# Side-chain substitutions in a minibinder against a DpnD/PcfM-like protein

The starting design was a 79-residue minibinder, modelled with a helix and the edge of a β-sheet lying against its target, a DpnD/PcfM-like C-terminal domain-containing protein from Oscillospiraceae. All structures and binding changes described here were computed, and none was measured.

Target sequence: MLSETDNVLCPECWQNQSQKKEFSINIRETLETQVAVEAENEEAALREVERRWKNGEYILDADNFQGADFWAADHPPVKQIDAQEKMNWFELFLSRMRDYSDGEVWGIGDELMCKTEAIADAMCDLLFQLYAAQGEEVVFHTGYYDPAEDARSGEEDRCTGWWYVDCD

Starting binder sequence: MKIIIDIETDDGLTLNVRVEEDDDDDDDDGVPTYFVEYIIKNKDGEIINKLEARASADNLSDVIDIMEQALKEFKKYAQ

The binder's first strand formed backbone hydrogen bonds with target Tyr131 and Gln134, while its Ile3, Ile5 and Ile7 covered a largely hydrophobic helical surface. The binder's helix ran along target Met87, Phe90, Leu94 and Met97, flanked by salt bridges to Glu91 and Arg98. Each design was built on and compared with the best so far, termed the reference, which was initially the starting design.

## 1. Asp58Asn

Binder Asp58 lay in a loop and had no steady contact with the target. Asp58Asn left predicted binding essentially unchanged. The asparagine only grazed target Asp102 and Trp106, probably too lightly to matter.

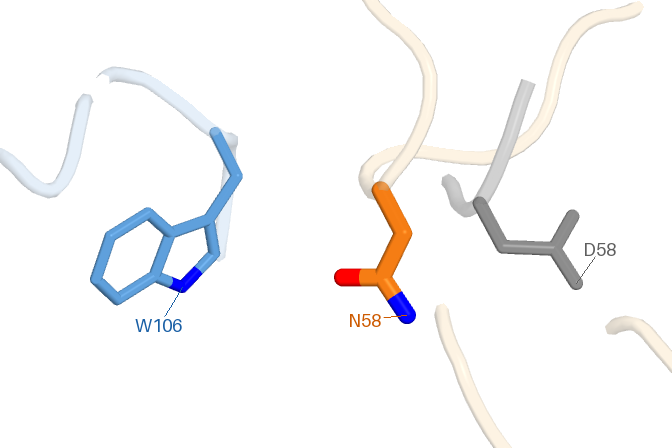
Asp58Asn is shown beside target Trp106, with the old side chain in gray, the new one in orange and the target residue in blue. Dashes in these pictures mark polar contacts in a single prediction; some don't hold up in repeat predictions, and the text doesn't count them.

## 2. Asp65Glu

Asp65, in the binder's helix, formed a salt bridge with target Arg98. The Asp65Glu design was predicted to bind about as strongly as the reference. The longer glutamate kept the charge but only brushed Arg98, suggesting that this bridge was dispensable while binder Glu68 also paired with the arginine.

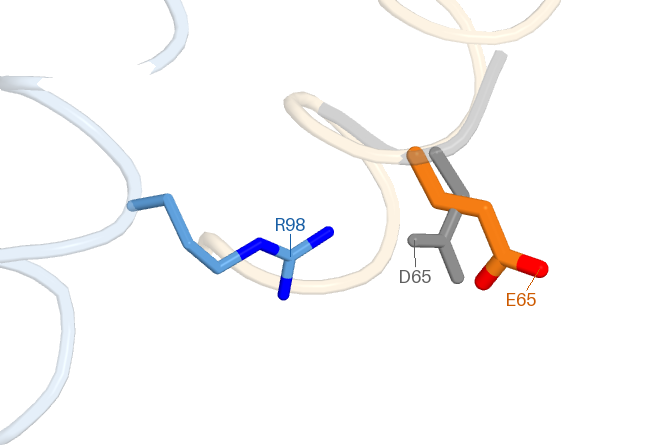
Asp65Glu is shown with target Arg98.

## 3. Glu21Thr

Glu21, on the binder's second strand, rested against target Gly109, near the like charge of Asp110. Computed affinity stayed about level with Glu21Thr. Threonine made only glancing contact with either residue, and binder Met1 lost its backbone hydrogen bond to Asp110. Any relief of repulsion may have been offset by these losses.

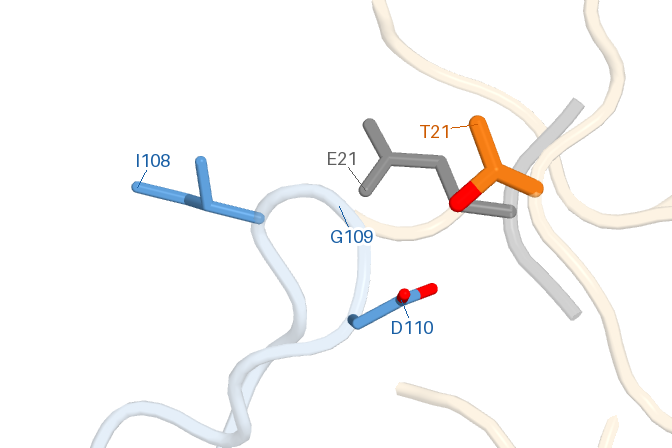
Glu21Thr is shown with target Ile108, Gly109 and Asp110.

## 4. Tyr34Leu

Tyr34, on the binder's third strand, lay against target Gly107 and Ile108 and hydrogen-bonded to the latter's backbone. Tyr34Leu was approximately neutral for predicted binding. Leucine retained only the contact with Ile108, so a nonpolar side chain appeared sufficient here.

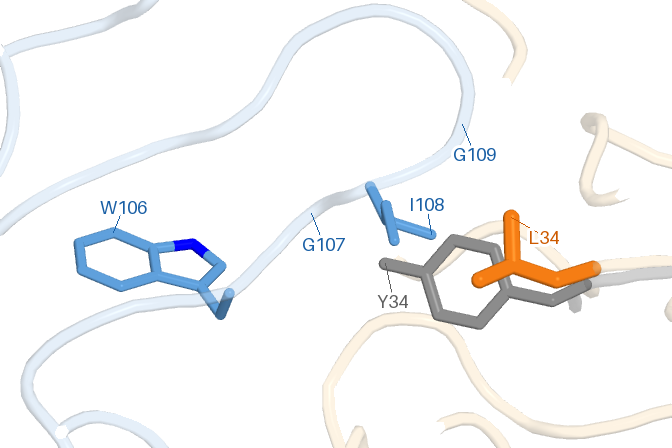
Tyr34Leu is shown with target Trp106, Gly107, Ile108 and Gly109.

## 5. Leu71Ile

Leu71, in the binder's helix, sat against target Met87, Phe90 and Glu91. Leu71Ile made little difference to modelled binding. Isoleucine kept these partners and reached Leu94, while binder Glu21 drew away from target Gly109. An aliphatic side chain of equal size evidently fitted about as well.

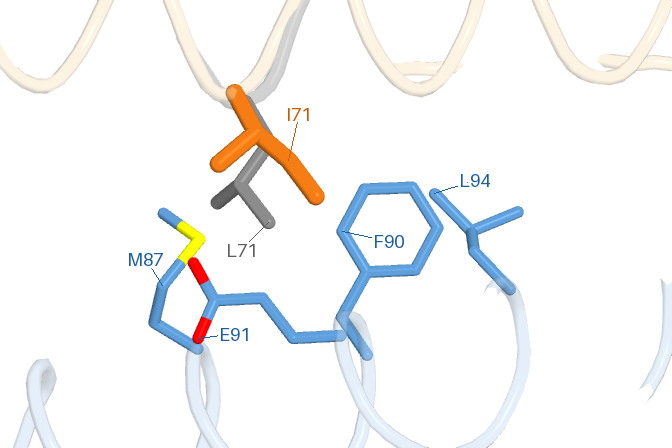
Leu71Ile is shown with target Met87, Phe90, Glu91 and Leu94.

## 6. Val19Ile

Val19, on the binder's second strand, just reached target Ile108. With Val19Ile, the binder was expected to match the reference. Although larger, isoleucine made no steady target contact, consistent with a position on the margin of the interface.

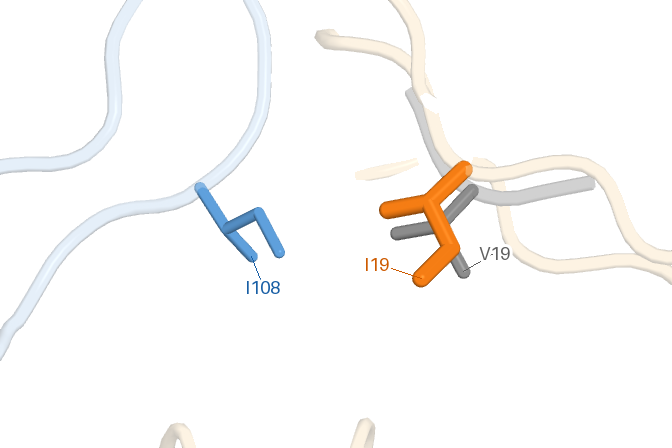
Val19Ile is shown with target Ile108.

## 7. Glu68Tyr

Glu68, in the binder's helix, touched target Leu94 and formed a salt bridge with Arg98. Predicted affinity remained much the same after Glu68Tyr. Tyrosine lay against both residues and hydrogen-bonded to the backbone of Ser95, plausibly compensating for the lost charge pair. The starting design was still the reference.

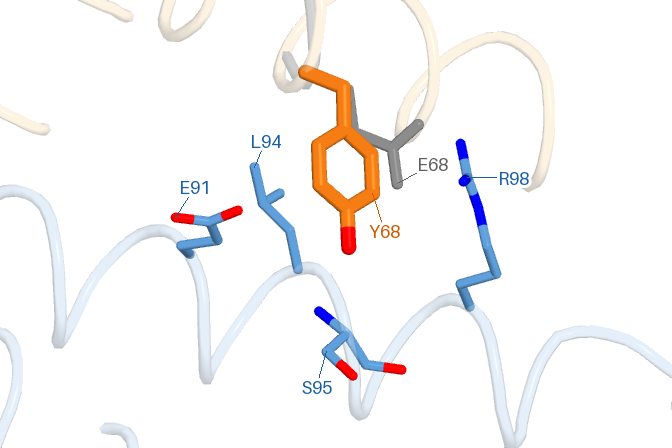
Glu68Tyr is shown with target Glu91, Leu94, Ser95 and Arg98.

## 8. Ile4Lys

Ile4, on the binder's first strand, engaged target Tyr131 and Gln134 through backbone hydrogen bonds. Ile4Lys improved predicted binding, and this design became the reference. Lysine preserved those bonds, lay along Tyr131 and formed a salt bridge with Glu136. The gain probably arose because its long aliphatic stem could cover the aromatic ring while its charged tip met an acidic neighbour.

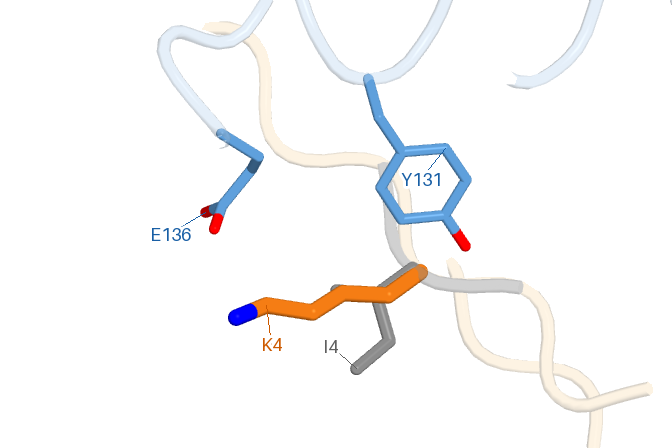
Ile4Lys is shown with target Tyr131 and Glu136.

## 9. Met1Arg

The binder's N-terminal Met1 touched target Leu127 and Phe140 and shared a backbone hydrogen bond with Gly109. Met1Arg left computed binding roughly where it was. Arginine instead contacted Asp110 and Cys167, hydrogen-bonded to the Cys167 backbone and formed a salt bridge with Asp166. The terminus seemed able to trade nonpolar for polar partners at little net cost.

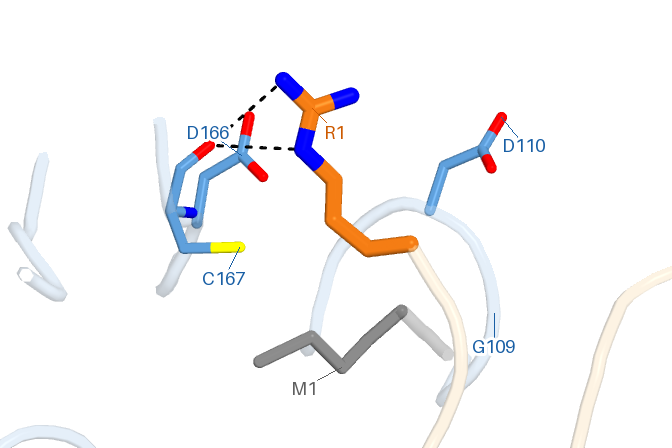
Met1Arg is shown with target Gly109, Asp110, Asp166 and Cys167, the old binder being superimposed on the new pose.

## 10. Glu21Trp

In the current reference, binder Glu21 only skirted target Gly109. The Glu21Trp design was predicted to bind about as well as that reference. Tryptophan settled against Ile108 and Gly109. Binder Met1 moved from target Leu127 and Phe140 to Met97, Lys2 met target Asp110, and Ala57 gained a backbone hydrogen bond with target Gly107. Since both threonine and tryptophan were tolerated, position 21 probably contributed little.

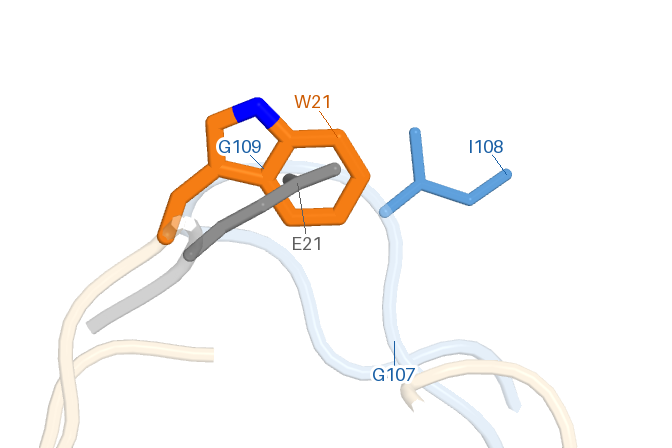
Glu21Trp is shown with target Gly107, Ile108 and Gly109.

## 11. Leu71Phe

Binder Leu71 still contacted target Met87, Phe90 and Glu91. Modelled affinity fell with Leu71Phe. Like isoleucine, phenylalanine also reached Leu94, but the salt bridge between binder Lys75 and target Glu91 was lost. The bulkier ring may have crowded a site suited to smaller aliphatic groups, and leucine was retained.

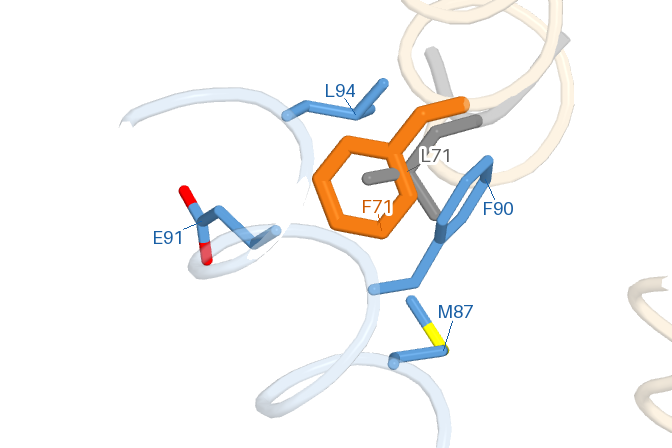
Leu71Phe is shown with target Met87, Phe90, Glu91 and Leu94.

## 12. Thr33Ile

Thr33, on the binder's third strand, had no steady target contact. Thr33Ile helped predicted binding, making Ile4Lys + Thr33Ile the reference. Isoleucine did not engage the target either. Elsewhere, binder Met1 exchanged target Leu127 and Phe140 for Met97, Lys2 reached target Asp110, Ala57 formed a backbone hydrogen bond with target Gly107, and Lys4 lost its bridge to Glu136.

Much the same rearrangement had accompanied Glu21Trp without benefit, so the contacts did not explain the gain. Isoleucine favors β-strands and might have steadied the binder's own sheet.

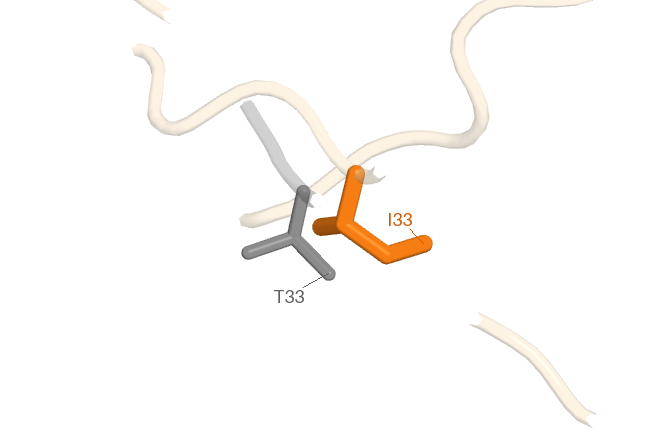
Thr33Ile is shown alone, with no target residue close enough to be drawn.

## 13. Asp58Asn on the updated reference

The binder's loop residue Asp58 now lightly touched target Trp106. In this background, Asp58Asn weakened predicted binding. Asparagine had no steady target contact, and the Ala57–Gly107 and Lys2–Asp110 links between binder and target disappeared, although Lys4 regained Glu136. Aspartate may have helped position the loop for the Ala57 bond, which the starting design lacked. This would explain why the same substitution had been neutral there.

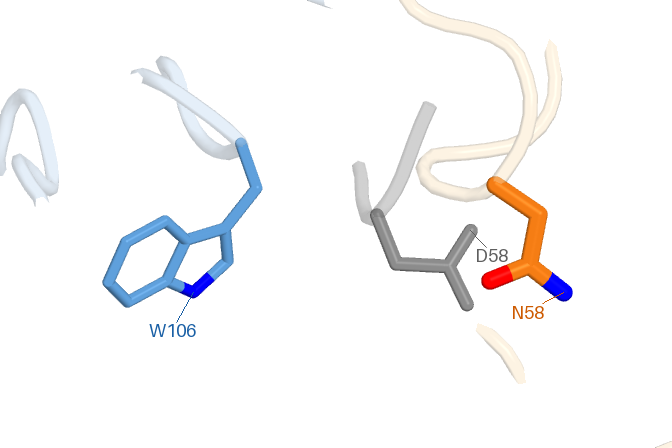
Asp58Asn is shown with target Trp106.

## 14. Asp6Leu

Asp6, on the binder's first strand, formed a backbone hydrogen bond with target Gln134. The Asp6Leu design was predicted to bind more weakly than the reference. The bond persisted, and the contacts offered no explanation. Possibly leucine placed a hydrophobic group where a polar one was better suited.

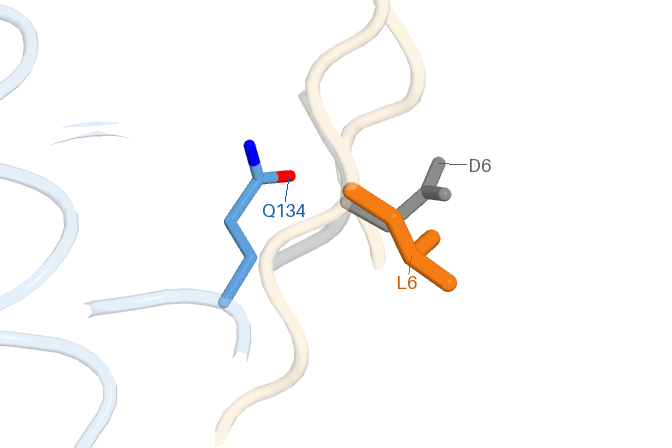
Asp6Leu is shown with target Gln134.

## 15. Phe74Leu

Phe74, in the binder's helix, rested on target Met87. Computed affinity dropped sharply with Phe74Leu. Leucine still touched Met87, but the binder shifted on the target. Its Met1 left Met97 and a backbone bond with Glu111 for Leu127, Phe140 and a backbone bond with Asp110, while its Lys2 lost contact with Asp110. The large aromatic ring had probably helped to seat the whole binder.

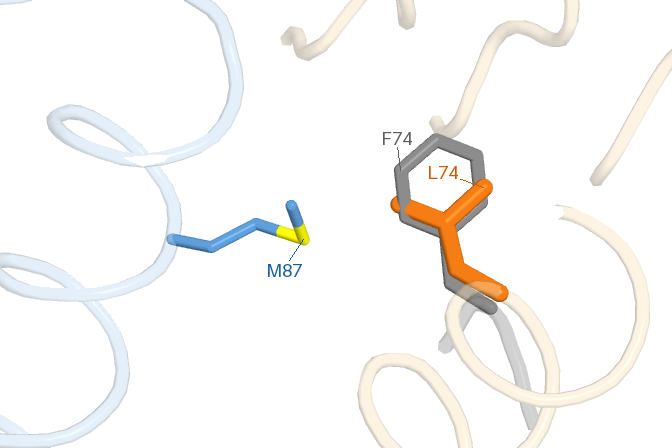
Phe74Leu is shown with target Met87.

## 16. Ile5Ser

Ile5, on the binder's first strand, nestled against target Phe90 and Leu130. Ile5Ser greatly impaired predicted binding. Serine touched Phe90 but not Leu130, probably leaving a poorly filled space and a hydroxyl in nonpolar surroundings. The binder's Met1–Glu111, Lys2–Asp110 and Ala57–Gly107 links to the target were also lost. Met1 met target Leu112, and Lys4 regained target Glu136, which now lay near the like charge of binder Asp6.

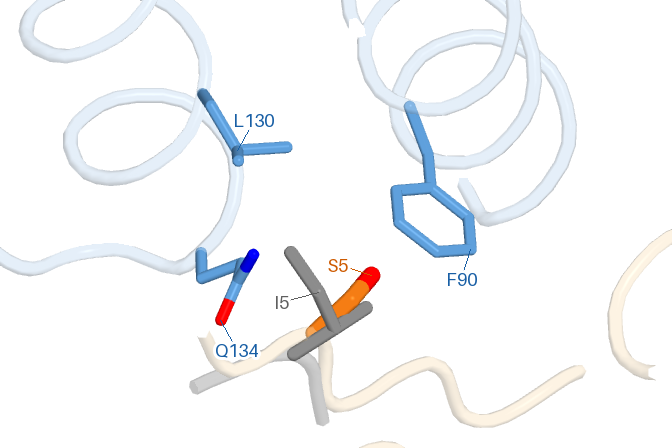
Ile5Ser is shown with target Phe90, Leu130 and Gln134.

## 17. Ile64Met

Ile64, in the binder's helix, contacted target Met97 and Arg98. Ile64Met reduced modelled binding. Methionine additionally reached Leu94, and Lys4 recovered its bridge to Glu136, but binder Met1 left target Met97 and the Ala57–Gly107 bond broke. The longer, more flexible side chain may have disturbed a fit that compact isoleucine supported.

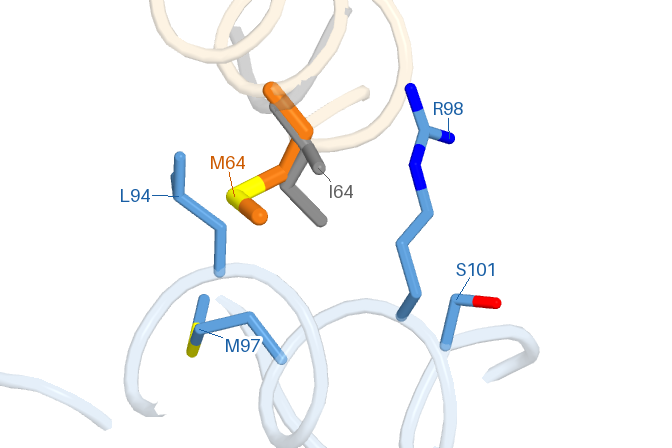
Ile64Met is shown with target Leu94, Met97, Arg98 and Ser101.

## The best design and the target's preferences

The best design carried Ile4Lys + Thr33Ile. Its interface was modelled with confidence, and it was predicted to bind far better than the starting design.

Final binder sequence: MKIKIDIETDDGLTLNVRVEEDDDDDDDDGVPIYFVEYIIKNKDGEIINKLEARASADNLSDVIDIMEQALKEFKKYAQ

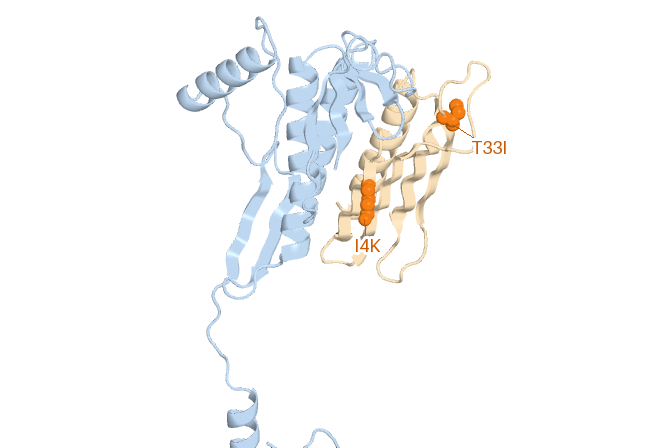
The whole final complex is shown with the target in pale blue, the binder in pale orange and the side chains that differ from the start as orange spheres.

The predictions favored a well-fitted hydrophobic centre over target Met87, Phe90, Leu94, Met97 and Leu130. In the binder, this meant a substantial nonpolar residue at position 5, an aromatic ring at 74, isoleucine at 64, and leucine or isoleucine at 71. Ile3, Ile7, Val17, Leu60 and Met67 also lined the interface but were not varied.

Around that centre, the predictions favored lysine at binder position 4 against target Tyr131, strand-forming isoleucine at 33, and aspartate at 6 and 58. The Lys4 salt bridge to Glu136 appeared inessential, being absent from the best design and present in several with weaker predicted binding. Positions 1, 19, 21, 34, 65 and 68 tolerated the substitutions tried, and new contacts there brought no clear gain.

The changes to avoid, on these predictions, were shrinking the side chain at 5 or 74, introducing phenylalanine at 71 or methionine at 64, placing leucine at 6, and removing the charge at 58 once the adjacent backbone had paired with target Gly107.